Researcher: The target is a DinB family protein from Flavobacteriaceae.

Target sequence: MTLTALLLKQTKDAHIWTNKLIDSVPIENWDDTPNTLASNISWQIGHLIISEYYHSILVVSGFDEEITQKIDLKTHNQRYGYESVPAKQVGHNDGAVLREQLHFMQHKVIQNVSALTLKDLESKVEQPIKQKHPVAITKLDAVSWNIKHTMWHCGQIATIKRLIHGGFDFGLPRRQ

Starting binder: DDDSEEAELLEDFFNLFPDDEEAEEYFEEYLEIARESKNGTKENKLISKYAIEFLILFFFFVYFFGGGFFKKKKK

Computed backbone of the complex, before any changes:
């Protein structure tokens, strides 16, 4: 097994759990925003689209022309980036488009990671924009961060799903 | 009847998270990768390190966001 093969497996596993979680919720509920969390499934998907591009493509291999032609990344970052407000897009998200864009990005990420050698992974991240990557020094750091960040957002999606399905009581006393 | 409907909703909800058996399968897979990669090379040491890291990350995902928080142990 190579290090690239491991990172590719972990990336695929993170994508599997992301897709299981979002597909378990009807698209018409993706804008539902729990009072306690200030987030929704539409935002989580949009955020993963931009975060996967940044962490596993942009700082690894630079700008990707096919992605930039198919997704308006500037607008996407305004809507779903780190500093965005999830509630502002409620009623304006297109869930079918977001799902399609996520799958497209996931495919591009898999292709990009699968092509990395050990020498590539040990090399410094690319810096095609002014902002530095907040944590990664090497491309290995960036790819590994993308996997961890994706799983972290899987946890947030699971929490949102639980909250929007209502207060189902698993362990509170039932009066008889 | 109401208990049957709640049990069915519980089953549907938990089908999206690894149960203990599925979680064990993922743990065993990454543990095996780590064991097979113990030997000697710099690349193998990195493989072992990142396999263990993902195993820990996946454990916390299952524990905090899966079925572990939905049922209390009663003893």
């Amino acid at each position: 097994m190579t290090l690239t093969a491991l990172l590719l497996k972990q990336t695929k596993d993170a994508h599997i759990w992301t897709n299981k979680l979002i597909d378990s919720v009807p698209i018409e509920n993706w804008d539902d925003t729990p009072n306690t969390l200030a987030s929704n499934i539409s935002w989580q998907i949009g955020h993963l689209i931009i975060s996967e591009y940044y962490h596993s493509i942009l700082v690894v291999s630079g700008f990707d022309e096919e992605i930039t032609q198919k997704i308006d990344l500037k607008t996407h970052n305004q809507r779903y980036g780190y500093e965005s407000v999830p509630a502002k897009q409620v009623g304006h998200n297109d869930g079918a488009v977001l799902r399609e864009q996520l799958h497209f990005m996931q495919h591009k990420v898999i292709q990009n990671v699968s092509a990395l050698t050990l020498k590539d992974l040990e090399s410094k991240v690319e810096q095609p924009i002014k902002q530095k990557h907040p944590v990664a020094i090497t491309k290995l750091d960036a790819v590994s961060w993308n996997i961890k960040h994706t799983m972290w957002h899987c946890g947030q999606i699971a929490t949102i799903k639980r909250l929007i399905h209502g207060g189902f009581d698993f362990g509170l006393p039932r009066r008889q | 009847d109401d208990d049957s409907e709640e049990a069915e909703l519980l089953e549907d909800f938990f089908n999206l998270f690894p149960d203990d058996e599925e979680a064990e399968e993922y743990f065993e897979e990454y543990l095996e990768i780590a064991r097979e990669s113990k030997n000697g090379t710099k690349e193998n040491k990195l493989i072992s390190k990142y396999a263990i890291e993902f195993l820990i990350l996946f454990f916390f995902f299952v524990y905090f966001f899966g079925g572990g928080f939905f049922k209390k142990k009663k003893k």

Modeller: Every structure and binding outcome here is a prediction, with no measurement behind it.

Researcher: The first variant changes the binder by Glu29→Ala, Ile33→Thr and Glu53→Leu. Glu29 and Glu53 form salt bridges with target Lys9 and Lys148, Glu53 also hydrogen-bonds to target Ser144, and Ile33 lies against target Met1, Leu6 and Lys9. Is it worth synthesizing for tighter binding?

Modeller: No, it is predicted to bind worse. The binder shifts, Ala29 loses contact, Thr33 only grazes Met1, and Leu53 merely rests against Lys148. Shortening two neighbours on helix 2 may uncover the target's first helix.

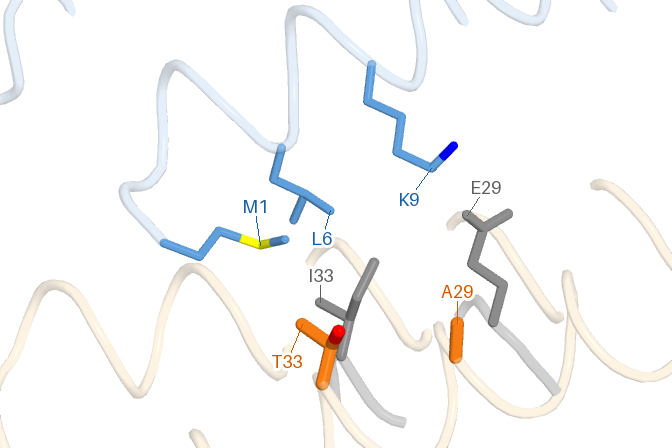
Ile33→Thr and Glu29→Ala beside Met1, Leu6 and Lys9, with old side chains gray, new ones orange and target residues blue. Each close-up shows one of several predicted models, with close polar atoms joined by dashes; the text goes by what most predictions agree on, which may be fewer bonds.

Researcher: Do Tyr26→Met, Lys71→Arg and Lys75→Asn weaken or strengthen the association? Tyr26 touches target Asp13 and Trp17; the tail lysines have no stable partner.

Modeller: They strengthen it in the model, making this the running best. Met26 keeps both partners and the tail stays free. Flexible methionine may fit better, but the contacts don't explain the gain.

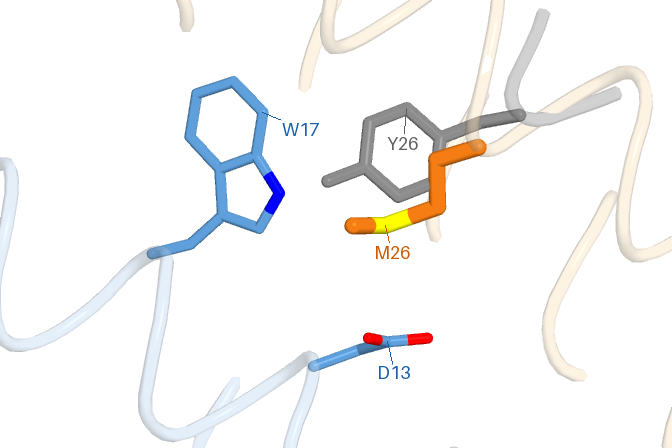
Tyr26→Met beside target Asp13 and Trp17.

Researcher: Would Glu53→Gln and Phe65→Gln strengthen the grip? Glu53 pairs with target Lys148, and Phe65 covers target Gly155 and Ala158.

Modeller: No, predicted binding stays roughly level, so neither is kept. Gln53 hydrogen-bonds to Lys148 and Gln65 still reaches Ala158. Neither the charge nor the ring seems essential.

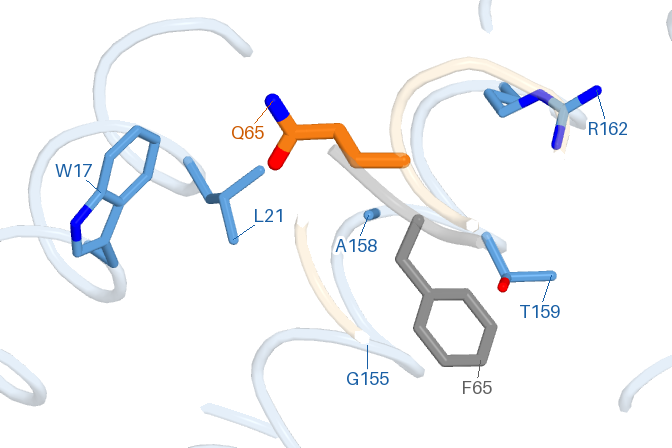
Phe65→Gln near target Gly155, Ala158 and Arg162.

Researcher: Do Met26→Lys and Phe54→Tyr leave affinity intact? Met26 meets target Asp13 and Trp17; Phe54 sits among target Gln10, Asp13, Ile147 and Met151.

Modeller: No, predicted affinity drops sharply. Lys26 gains a salt bridge with Asp13 but leaves Trp17 and approaches the target's like-charged Lys9. Tyr54 loses Asp13 and Met151. Both add polarity where nonpolar packing may matter more.

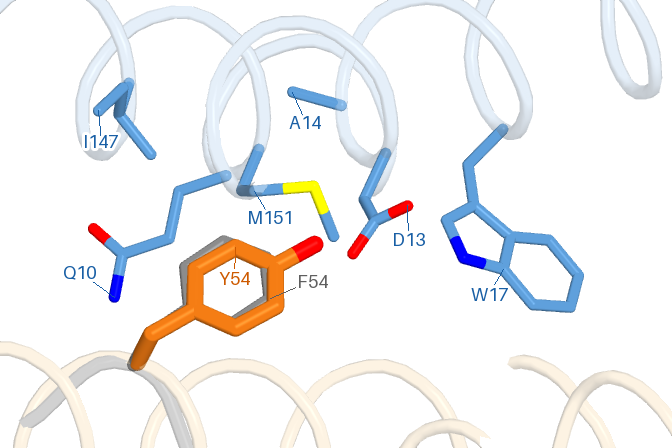
Phe54→Tyr among target Gln10, Asp13, Ile147 and Met151.

Researcher: Do Glu53→Lys and Phe65→Thr compromise binding relative to the running best? They replace the same partners of target Lys148, Gly155 and Ala158.

Modeller: No, they are predicted to match it, and it stands. Lys53 has no lasting contact, while Thr65 touches Ala158. Even charge reversal is tolerated, suggesting that this salt bridge contributes little.

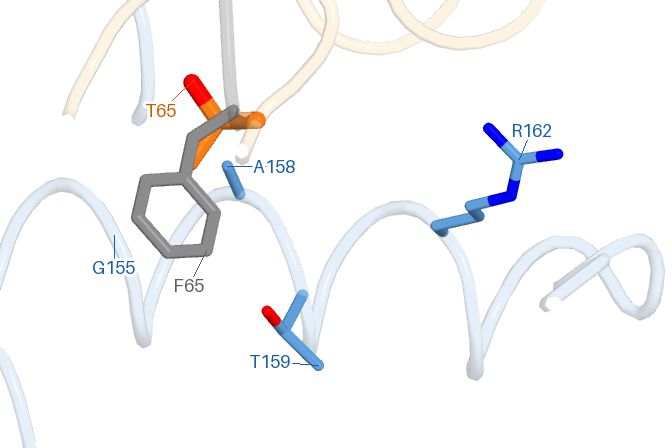
Phe65→Thr near target Gly155 and Ala158.

Researcher: Rate Glu43→Leu with Leu46→Phe as positive, negative or null for affinity. Both old residues touch target Leu3; Glu43 also hydrogen-bonds to its backbone and contacts target Leu118.

Modeller: Strongly negative, by prediction. The model cannot place this binder reliably, so there are no contacts to read. Leucine cannot make that hydrogen bond, and phenylalanine may crowd the site.

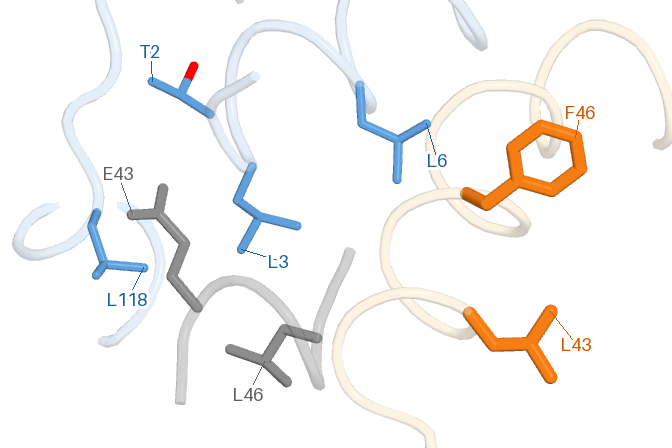
Glu43→Leu and Leu46→Phe laid onto the earlier pose, near target Leu3 and Leu118.

Researcher: Is Ile47→Leu, Phe54→Tyr and Phe64→Leu worth making? Ile47 contacts target Met1, Thr2, Leu3 and Leu6, Phe54 occupies its site by target Ile147, and Phe64 is free.

Modeller: No, it is expected to bind much worse. Leu47 loses Thr2, Tyr54 loses Asp13, and binder Ala51 parts from target Leu6. The changed branching or added hydroxyl may disturb a close fit.

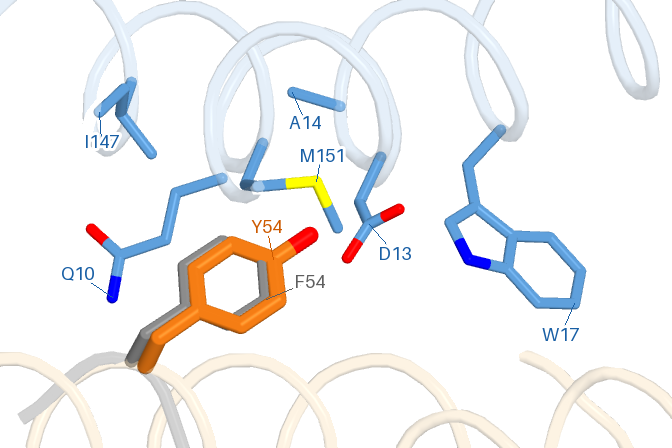
Phe54→Tyr with target Gln10, Asp13, Ile147 and Met151.

Researcher: Do Ala23→Asp, Glu53→Leu and Phe58→Gly weaken or strengthen the association? Ala23 grazes target Trp17, Phe58 packs against it, and Glu53 pairs with target Lys148.

Modeller: They weaken it greatly in the prediction. The binder moves, and Asp23 bonds to Trp17 and target Lys20, but Leu53 and Gly58 scarcely reach their partners. Glycine removes a ring from Trp17 and may destabilize helix 3, which could outweigh the new polar bonds.

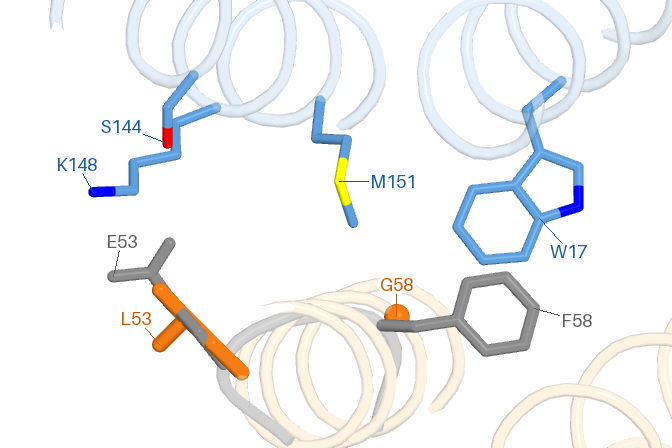
Glu53→Leu and Phe58→Gly near target Trp17 and Lys148.

Researcher: Would Met26→Ile and Tyr30→Phe tighten the grip? Met26 touches target Asp13 and Trp17. Tyr30 lies along target Leu6, Lys9 and Gln10 and hydrogen-bonds to Asp13.

Modeller: No, the modelled grip is far weaker. The pose changes, Ile26 loses contact, and Phe30 retains only Leu6 and Gln10. The missing hydroxyl and isoleucine's shorter reach are both plausible causes.

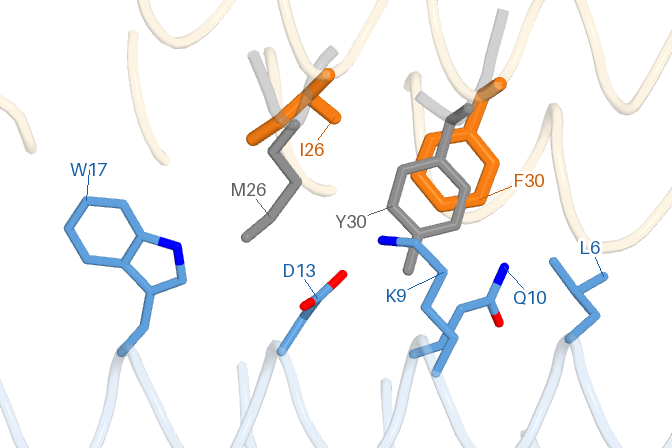
Tyr30→Phe and Met26→Ile near target Gln10, Asp13 and Trp17.

Researcher: Do Ser37→Tyr and Phe58→His leave affinity intact? Ser37 has no stable partner, and Phe58 rests on target Trp17.

Modeller: Predicted affinity actually increases, and this becomes the running best. Tyr37 packs against target Met1 and hydrogen-bonds to its backbone, while His58 keeps the Trp17 packing and adds a hydrogen bond. As the binder resettles, Met26 reaches target Ile16 and Tyr30 bonds to the backbone of target Gln10. Either ring may help by combining packing with a polar bond.

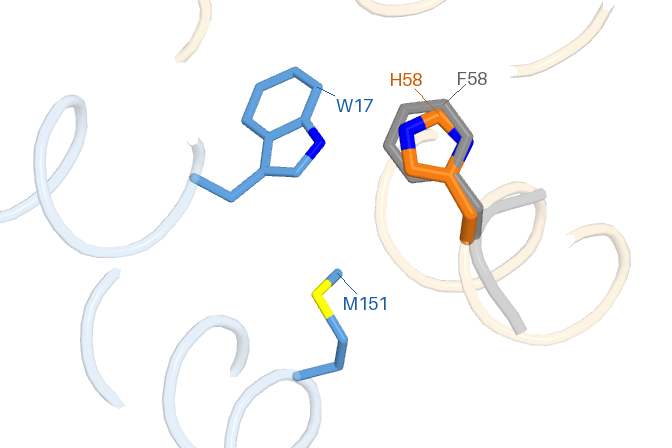
Phe58→His beside target Trp17 and Met151.

Researcher: Do Ala7→Glu and Glu11→Asn compromise binding? Both sit on binder helix 1, without steady target contact.

Modeller: No, the prediction matches the running best, which stays. Neither new residue engages the target, which probably explains the tolerance.

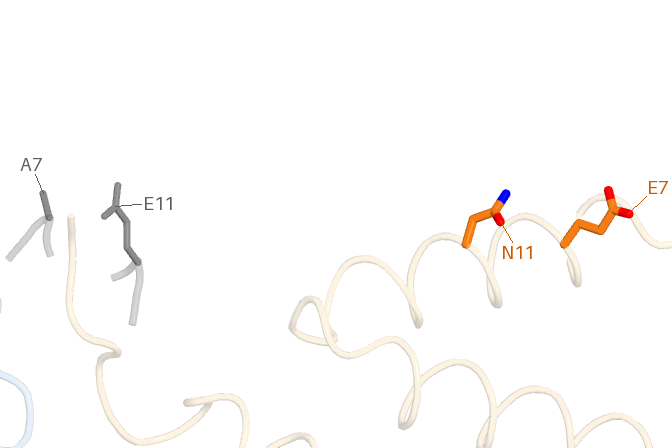
Ala7→Glu and Glu11→Asn, with the old binder laid onto the new pose and no target residue near enough to draw.

Researcher: How do you rate Leu10→Val, Ala23→Gly and Leu46→Ala? Leu10 is off the interface, Ala23 touches target Trp17, and Leu46 touches target Leu3.

Modeller: Negative, the model suggests. Val10 stays clear, Gly23 only brushes Trp17, and Ala46 still meets Leu3. Binder Lys42 and Glu53 lose their bonds to target Glu122 and Ser144. Smaller side chains may loosen both the interface and the binder's fold.

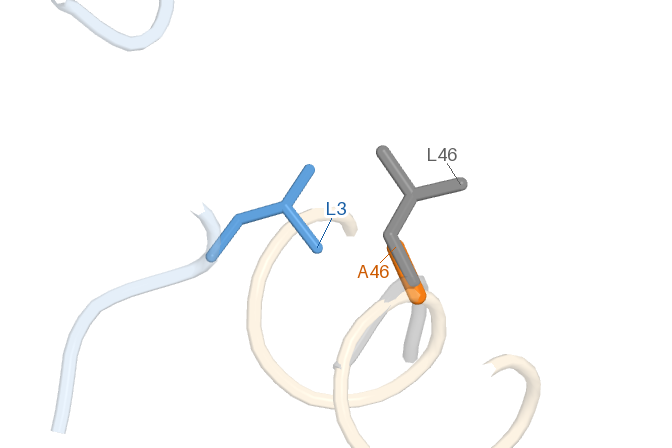
Leu46→Ala beside target Leu3.

Researcher: Is Tyr30→Phe with Leu46→Tyr worth synthesizing? Tyr30 hydrogen-bonds to target Gln10 and Asp13; Leu46 contacts target Leu3.

Modeller: No, predicted binding is much worse. Tyr46 adds target Leu118, Leu140 and a hydrogen bond to Glu122, but the binder shifts. Phe30 loses both hydrogen bonds, and binder Ala23 and Met26 leave target Trp17. The new contacts seem unable to offset helix 2 coming loose.

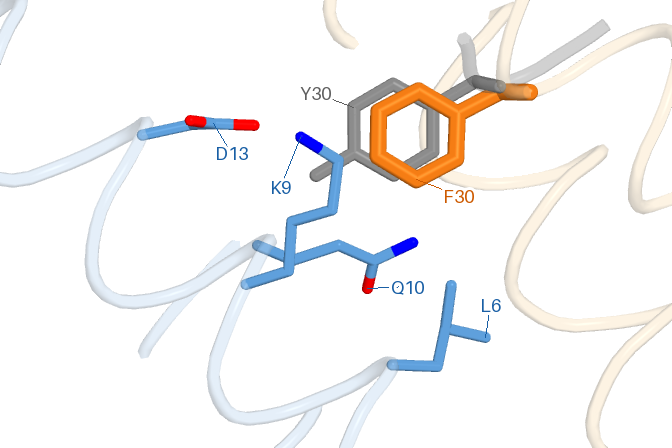
Tyr30→Phe near target Leu6, Lys9, Gln10 and Asp13.

Researcher: Do Tyr30→Asn and Tyr37→Trp weaken or strengthen the association? Tyr30 spans target Leu6 to Asp13, and Tyr37 holds target Met1.

Modeller: The modelled association weakens greatly. Asn30 keeps a hydrogen bond to Asp13 but none of the packing, and Trp37 loses Met1. Together with the phenylalanine variants, this suggests position 30 needs both ring and hydroxyl.

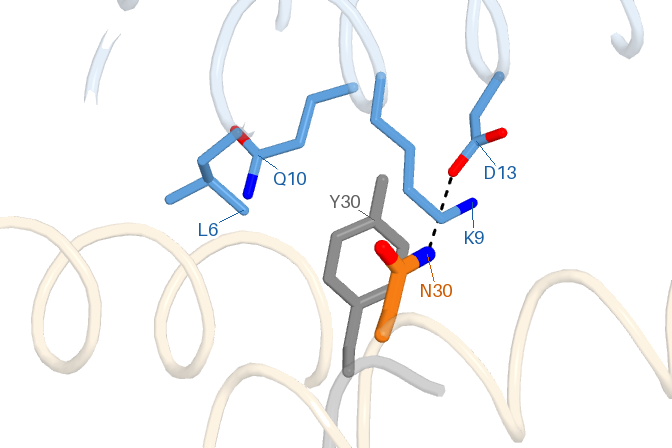
Tyr30→Asn near target Leu6, Lys9, Gln10 and Asp13.

Researcher: Would Val62→Ala and Phe64→Asn strengthen the grip? The old residues only skim target Trp17 and Arg162, respectively.

Modeller: No, it is predicted to weaken. Ala62 loses contact and Asn64 gains a backbone hydrogen bond with Arg162. The binder moves, separating Met26 from target Ile16 and Lys42 from target Glu122. The effect may be indirect, since such light contacts explain little.

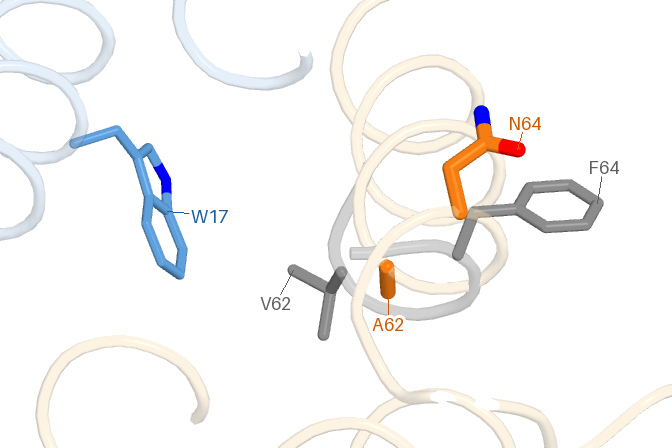
Phe64→Asn and Val62→Ala, with target Trp17.

Researcher: Do Leu10→Ala and Tyr37→Met leave affinity intact? Leu10 has no target partner; Tyr37 packs and hydrogen-bonds at target Met1.

Modeller: No, computed affinity drops. Met37 keeps the packing without the hydrogen bond, and the bonds to target Glu122 and Ser144 disappear. The hydroxyl may matter, though Ala10, still off the interface, could unsettle the fold.

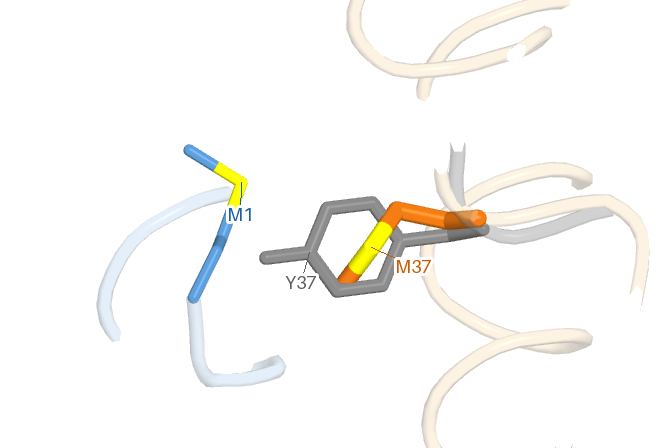
Tyr37→Met beside target Met1.

Researcher: Do Met26→Lys, Ala51→Ser and Phe54→Tyr compromise binding? Met26 contacts target Asp13, Ile16 and Trp17, Ala51 meets target Leu6, and Phe54 reaches from target Gln10 to Met151.

Modeller: Yes, in the prediction they do. Lys26 again pairs with Asp13 near Lys9, abandoning Ile16 and Trp17. Ser51 only brushes Leu6 and Gln10, and Tyr54 loses Met151. Once more, polar groups seem to displace useful packing.

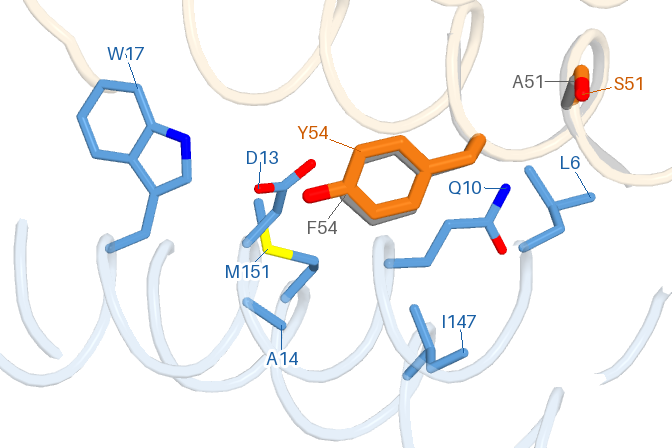
Phe54→Tyr and Ala51→Ser near target Leu6, Gln10, Ile147 and Met151.

Researcher: How do you rate Glu29→Ile with Glu43→Asp? Glu29 pairs with target Lys9 while lying near like-charged Asp13; Glu43 bonds to the backbone of target Leu3.

Modeller: Strongly negative, most likely, as no dependable binding arrangement is predicted. Isoleucine cannot form the salt bridge, and aspartate may be too short to reach Leu3. Either could be responsible.

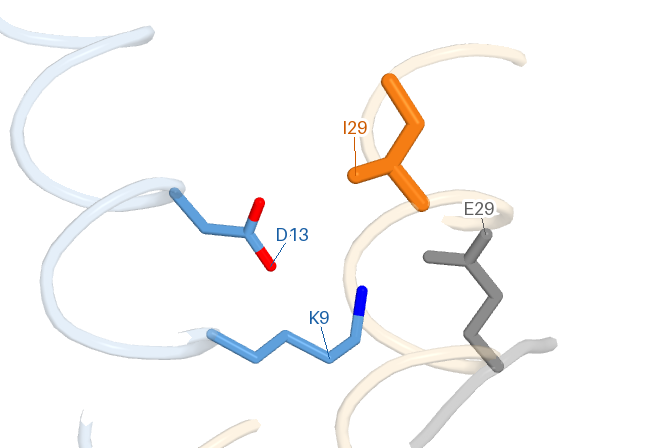
Glu29→Ile laid onto the earlier pose, beside target Lys9 and Asp13.

Researcher: Which design is best overall?

Modeller: The one carrying Tyr26→Met, Ser37→Tyr, Phe58→His, Lys71→Arg and Lys75→Asn. It is predicted to bind far better than the start, with a confidently modelled interface.

Final binder: DDDSEEAELLEDFFNLFPDDEEAEEMFEEYLEIAREYKNGTKENKLISKYAIEFLILHFFFVYFFGGGFFRKKKN

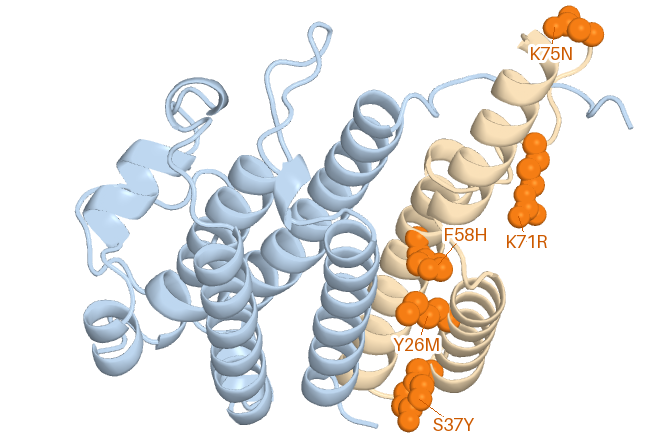
The final complex, with the target pale blue, the binder pale orange and side chains changed from the start as orange spheres.

Researcher: What does this target want from a binder?

Modeller: Substitutions always come in groups, so individual roles are inferred. On binder helix 2, the predictions favor methionine at 26 against target Ile16 and Trp17, tyrosine at 30 bonding to target Gln10 and Asp13, and tyrosine at 37 on target Met1. They also favor keeping Glu29 and Ile33 by target Lys9.

On helix 3, they favor glutamate at 43 for the backbone of target Leu3, with binder Leu46 and Ile47 packed around that residue. Position 54 suits phenylalanine against target Ile147 and Met151, and 58 suits histidine against target Trp17. Binder Tyr50, Leu57 and Phe61 also pack against the target but are untested. Positions 7, 11, 53 and 65 tolerate polar replacements.

The predictions argue against lysine at 26, tyrosine at 54, replacing Tyr30 or Glu43, glycine beside target Trp17, and giving up packing to gain a salt bridge.